Designing a minibinder against a nuclear transport factor 2 family protein

The target is a nuclear transport factor 2 family protein from Actinomycetes.

Target sequence: MVIGSATDVAARFACADVVRASFQLIDDGHAAQAAGLYTVDGTLTLSDATKQVGDVTLRGADLHGAMLEREAAARTTVHVLTPSAFRLTGPDVAESDCHLQLYVLGDDRSASPRPRALSQVRDVLARGADGAWRISARRITILAGSR

Starting binder: MSDEEIEALAEEFAAAARAAFEEYREERSDDPRPRAIDVIERFVLAHRLELLRERNAAGENVGEITPEEFVEEFLEDMDDAVEMADLFY

Structure prediction before any mutation:
Amino acid sequence: MVIGSATDVAARFACADVVRASFQLIDDGHAAQAAGLYTVDGTLTLSDATKQVGDVTLRGADLHGAMLEREAAARTTVHVLTPSAFRLTGPDVAESDCHLQLYVLGDDRSASPRPRALSQVRDVLARGADGAWRISARRITILAGSR
Amino acid sequence: MSDEEIEALAEEFAAAARAAFEEYREERSDDPRPRAIDVIERFVLAHRLELLRERNAAGENVGEITPEEFVEEFLEDMDDAVEMADLFY
């Protein structure tokens, strides 16, 4: 991405913050708050490149409900993201592409950590009338997992 | 199969899969993710039915597939999809 005007730099920074916050909030036990970083009808599509199972898409109320369920779960996760490749595709539309390692932490914190999965994260973000950038579509594709 | 025949078969298999899903859900009644599991079922079933239609359109003999065989593949995909969902929210 070529950095242009001050407005383009601000948009890039705001989108990067949304992408990072959307995972950090889940790990911090605030998954319901992470759902608020999506647009109202925003989607989360889960895909597994290592299996023949089809994609699953959580949209709108189903996405928010699933995040409430995640927040209530007794799971401790850490999402480790690479820097994103960002592209503004319009004044109010952006795309982000990064990789993600997921760690699920167990009771034995002395064990050597291994990533549970390596994934690609591809986001479309939209700026709303309120000026806030939100995820309108996210696709997470598992590229490899330790099972 | 004709269009009418394949849709009748798909309807039969969908009914069998939904019945099996009720047992699947009961076995997991203490799982904290009932909404996610319900969404996953809809996408997994739709995917398996679309694969069935695609095989028929490609000329494969889908008429020999039994409801039990379809359900077995559906439940395997349910397990894989539930595990996939564990990874990302």

Every structure and outcome here is a computed prediction, and none comes from an experiment.

1. We begin with the binder replacements P32I, R35A and F43H, and predicted binding is reduced. Ala35 keeps a backbone hydrogen bond to target Glu69 but lacks the arginine's reach to target Ala61, Asp62 and Gly65. Binder His43 preserves the phenylalanine's contacts, and Ile32 makes no lasting ones, so the shortened side chain is a plausible cause. The start remains the running best.

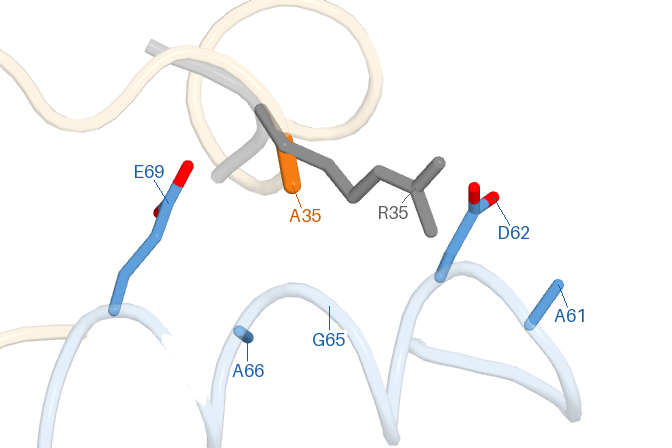
R35A beside target Ala61, Asp62, Gly65 and Glu69, with the old side chain gray, the new one orange and target residues blue. These views use one predicted model apiece and draw its polar contacts as dashes; the text follows the consensus of the predictions, so the two can differ.

2. The next candidate pairs R33Y with D80L and ranks lower. In the binder's loop, Tyr33 adds contact with target Arg70. On its third helix, Leu80 still lies against target Lys51 and Val53, but cannot form the aspartate's salt bridge to that lysine, a loss that may outweigh the gain.

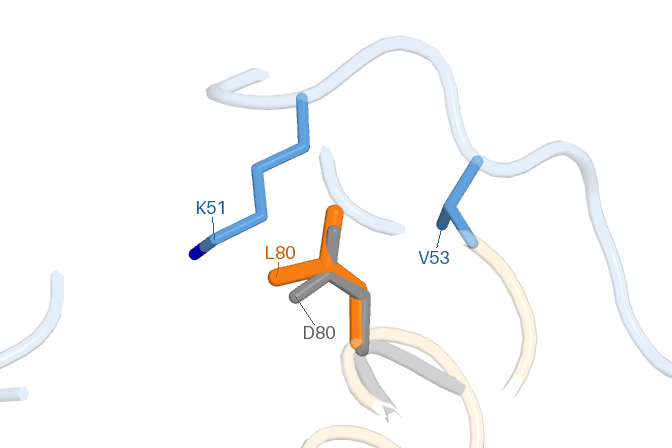
D80L with target Lys51 and Val53.

3. With D80P, F88V and Y89E, predicted binding is greatly reduced. No reliable complex emerges, so we have only the old contacts to consider. Binder Phe88 rests on target Leu46, Ile140 and Ile142, and binder Tyr89 on target Leu58, Ala66 and Arg70. A charge may suit that largely nonpolar surface poorly, and proline could also disturb the helix.

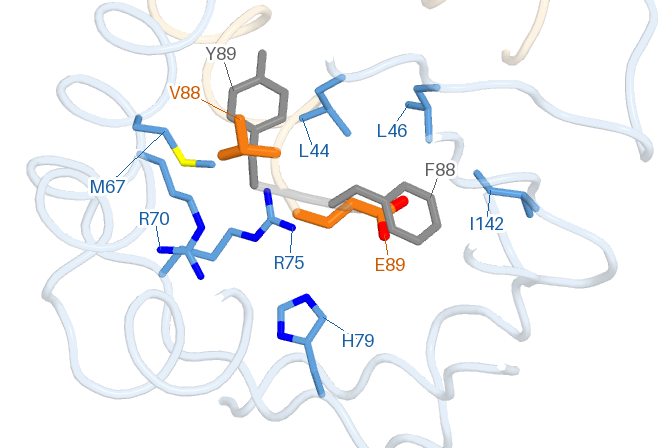
Y89E and F88V among target Leu44, Leu46, Met67, Arg70 and Ile142.

4. Now take F43L, D80F and Y89W, which together rank far lower. Again the binder's placement is too uncertain to read. Phenylalanine cannot keep the salt bridge to target Lys51, and tryptophan enlarges the binder's last residue, but we cannot separate these effects.

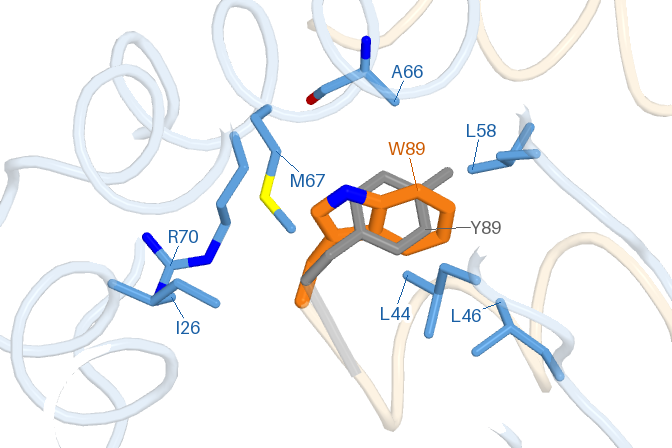
Y89W with target Ile26, Leu58, Ala66, Met67 and Arg70.

5. Combining R35K, A36L and M84E improves predicted binding, and all three enter the running best. On the binder's second helix, Leu36 adds nonpolar contact with target Leu58, while Lys35 leans on target Glu69. Binder Glu84 trades some of the methionine's packing for a salt bridge to target Lys51, though it sits near the like charge of target Asp48. Either the new packing or the bridge could be responsible.

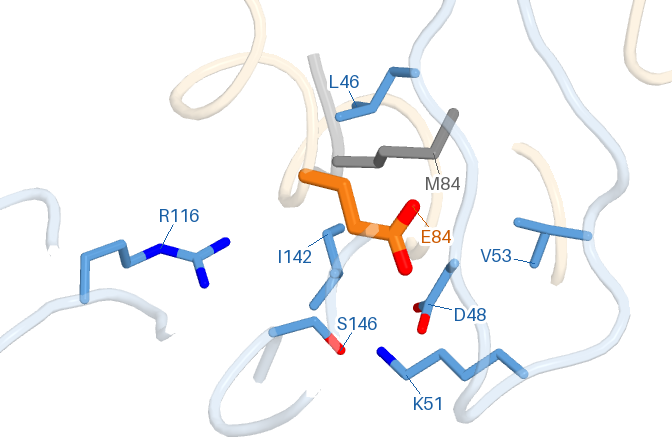
M84E with target Leu46, Asp48, Lys51 and Ile142.

6. P34Q and F88R come next, and the candidate ranks far lower, with no dependable bound arrangement. In the running best, binder Pro34 only grazes the target, whereas Phe88 nestles among target Leu44, Leu46, Val56 and Leu58. Putting a charge into that greasy patch is the likelier problem.

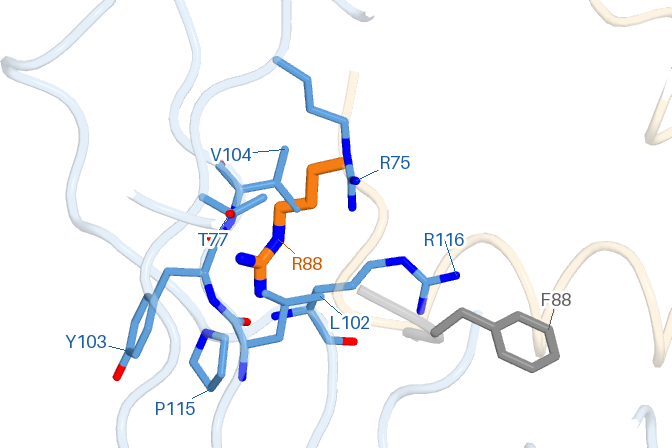
F88R, with the variant laid onto the earlier design's pose, near target Arg75, Leu102 and Arg116.

7. When we apply R33Y, V39H and Y89Q, predicted binding is sharply reduced. Binder Gln89 holds on to target Arg70 but gives up the tyrosine's contacts with target Ile26, Ala66 and Met67. Binder His39 gains a hydrogen bond to target Asp62, while binder Arg42 loses its salt bridge there. Both losses may matter.

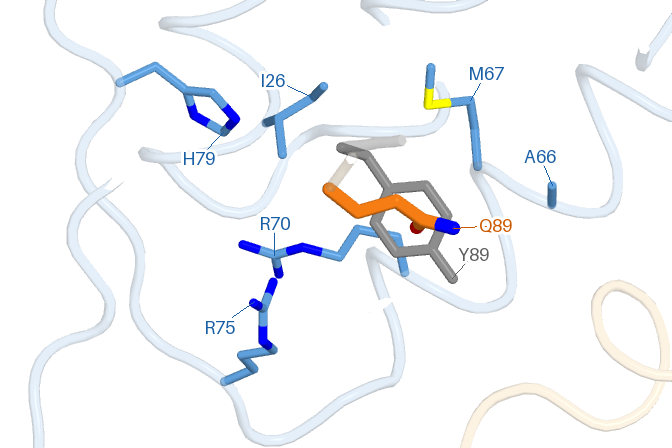
Y89Q with target Ile26, Ala66, Met67 and Arg70.

8. The candidate with K35R, E41G and F88A ranks higher and becomes the running best. Binder Arg35 recovers its earlier contacts and forms a salt bridge with target Asp62. Ala88 surrenders the ring's packing, but touches target Ile140 and hydrogen bonds through its backbone to target His79, perhaps because the helix end can settle differently. Binder Gly41 makes no persistent contact, and no single replacement can claim the gain.

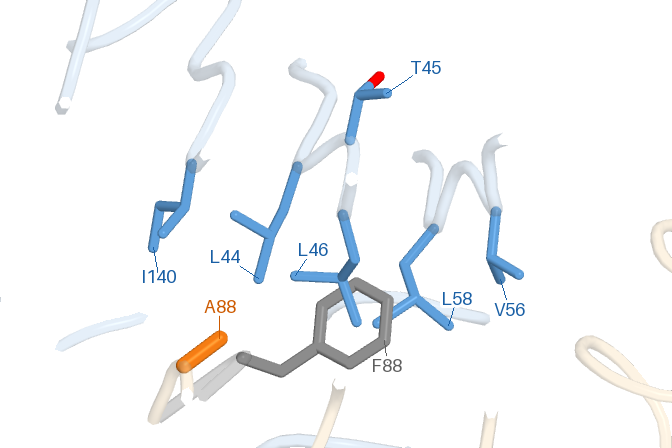
F88A with target Leu44, Leu46, Val56, Leu58 and Ile140.

9. For F43I with A85Q, predicted binding is greatly reduced. Binder Phe43 spans Val56 and Thr57 on a target strand, but isoleucine reaches only the valine, and binder Ile40 loses its own contact there. Binder position 85 only brushes the target before or after, which points toward a weakened hold on the strand.

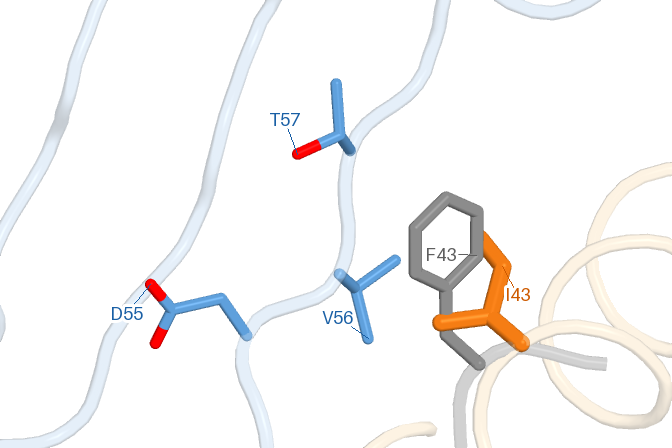
F43I beside target Asp55, Val56 and Thr57.

10. R35N, L36A and D86L together rank far lower. Binder Asn35 has no lasting target contact, and Ala36 touches target Ala66 instead of Leu58. Neither keeps its backbone hydrogen bond to target Glu69, and binder Leu86 loses the one to target Arg75. Since any of these residues could make backbone bonds, the losses suggest a shift in how the binder sits.

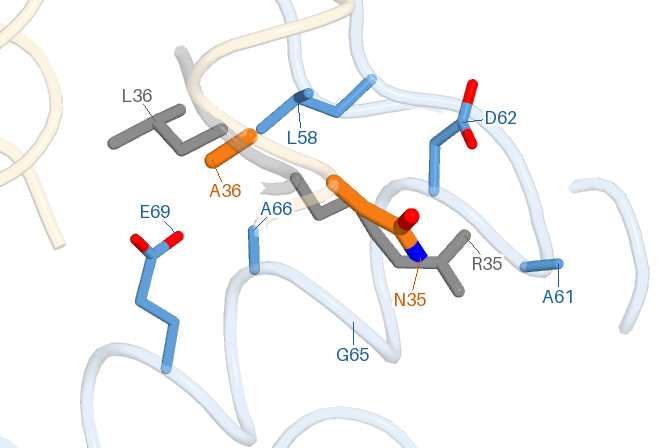
R35N and L36A with target Leu58, Asp62, Ala66 and Glu69.

11. Next are E83Y and Y89W, and predicted binding is reduced. Binder Tyr83 exchanges a salt bridge with target Arg147 for a hydrogen bond to the backbone of target Ser146. Binder Trp89 spreads onto target Leu58 and Ala66 but leaves Met67, and binder Ala88 loses its bond to target His79. A broader footprint evidently need not mean a better fit.

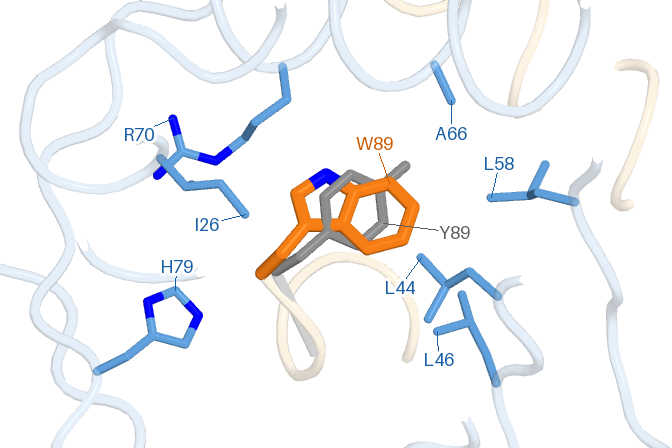
Y89W among target Leu44, Leu46, Leu58, Ala66 and Arg70.

12. With R35L and E84R, the candidate ranks higher, and both replacements join the running best. Binder Arg84 removes the like-charge pairing with target Asp48 and hydrogen bonds to the backbones of target Leu46 and Gly54. That is an attractive explanation, although it is not tested alone. Binder Leu35 forfeits the salt bridge but still lies against target Asp62 and Gly65, so a charge seems dispensable there.

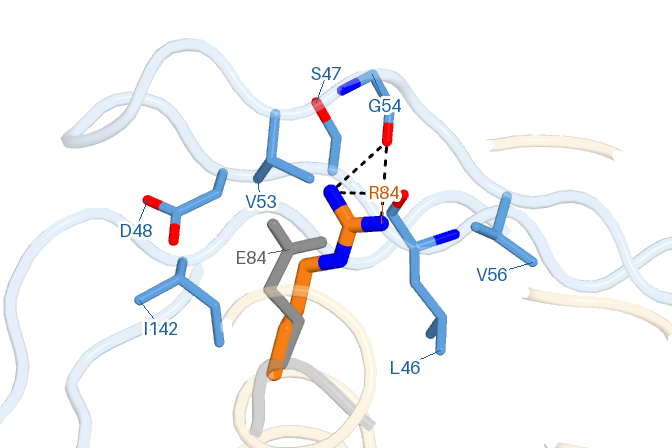
E84R with target Leu46, Ser47, Asp48, Gly54 and Ile142.

13. E23R, F43Q and H47Q leave predicted binding essentially unchanged, and the running best stays. Binder Gln43 keeps contact with target Val56 and hydrogen bonds to the backbone of target Thr57, while binder Gln47 bonds to that of target Asp55. Polar bonds along the strand may compensate for the missing ring. Binder position 23 makes no stable contact either way.

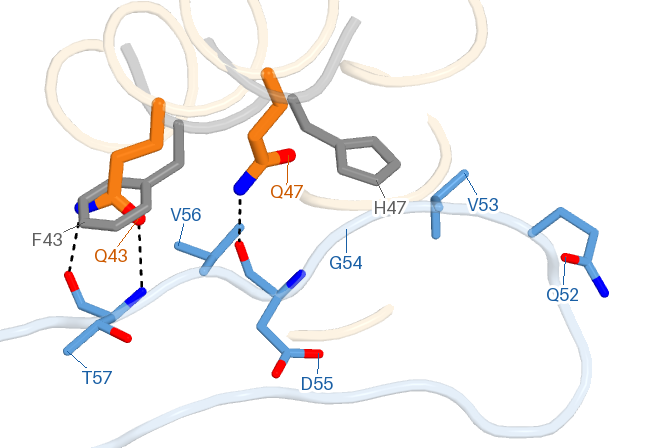
F43Q and H47Q along target Gly54, Asp55, Val56 and Thr57.

14. A candidate carrying H47L, R84I and A88W ranks far lower. Binder Ile84 cannot supply the arginine's hydrogen bonds, and Leu47 moves from target Gly54 to Val53. Binder Trp88 covers the patch around target Leu44 and Leu46 but loses the bond to target His79, while its neighbor Tyr89 leaves target Met67. Lost polar bonds and added bulk may both contribute.

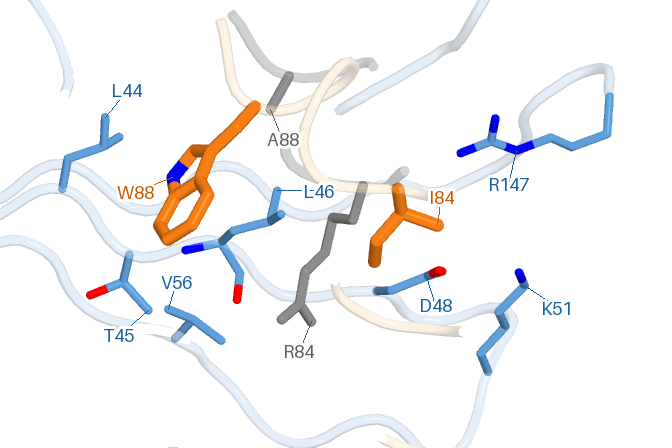
R84I and A88W with target Leu44, Leu46, Asp48, Lys51 and Val56.

15. After F43S and D77Y, predicted binding is much reduced. Binder Tyr77 gains a hydrogen bond to the backbone of target Gln52. Binder Ser43, however, touches only target Val56, just as isoleucine does, which again suggests that reaching target Thr57 matters.

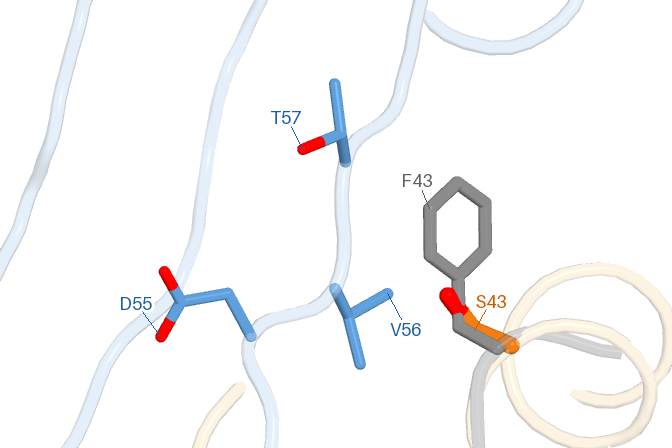
F43S beside target Asp55, Val56 and Thr57.

16. L36R, I40Y and D80E give a candidate that ranks far lower. Binder Arg36 loses the leucine's packing against target Leu58, while Tyr40 adds no new partner. Binder Glu80 keeps its charge, yet both it and Glu83 lose their salt bridges to target Lys51, so side-chain length may matter as well.

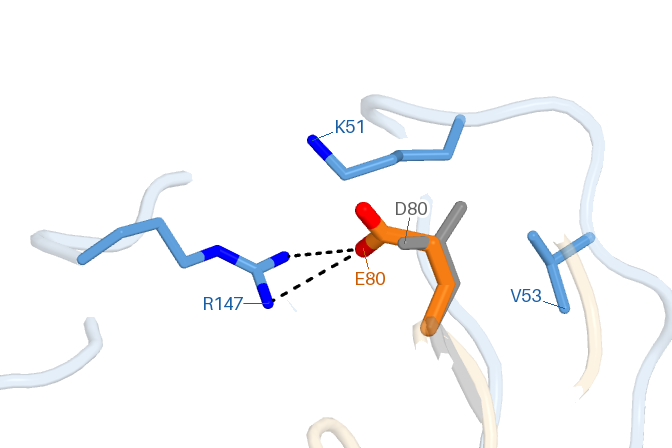
D80E with target Lys51, Val53 and Arg147.

The best design overall is candidate 12, which ranks far higher than the start and differs from it by R35L, A36L, E41G, M84R and F88A.

Its sequence: MSDEEIEALAEEFAAAARAAFEEYREERSDDPRPLLIDVIGRFVLAHRLELLRERNAAGENVGEITPEEFVEEFLEDMDDAVERADLAY

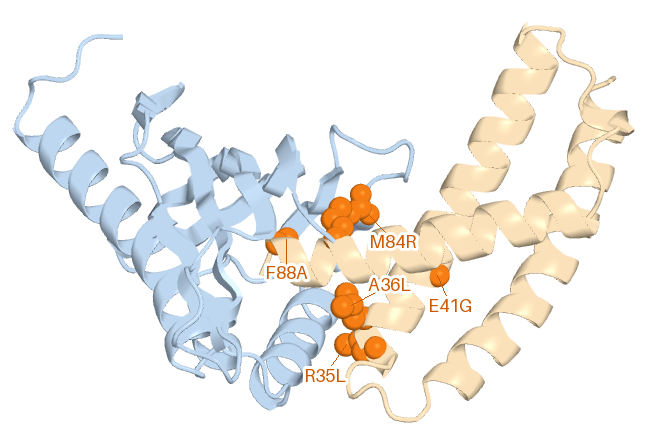
The whole final complex, with the target pale blue, the binder pale orange and side chains that differ from the start as orange spheres.

So what does this target want from a binder? The replacements come in groups, so each preference is an inference. On the binder's second helix, the predictions favor a long side chain at 35, charged or not, and leucine at 36 against target Leu58, with both backbones bonded to target Glu69. Binder Val39 and Arg42 engage target Asp62. Position 43 does best when it reaches both Val56 and Thr57 of the target, through a phenylalanine ring or perhaps a glutamine's hydrogen bond.

On the third helix and the binder's tip, the predictions favor aspartate at 80 opposite target Lys51, arginine at 84 beside target Asp48, a small alanine at 88, and tyrosine at 89 against target Leu44, Leu46, Met67 and Arg70. They disfavor isoleucine or serine at 43, arginine at 36 or 88 where the target is nonpolar, tryptophan at 88, and every tested combination that replaces the binder's Asp80 or Tyr89.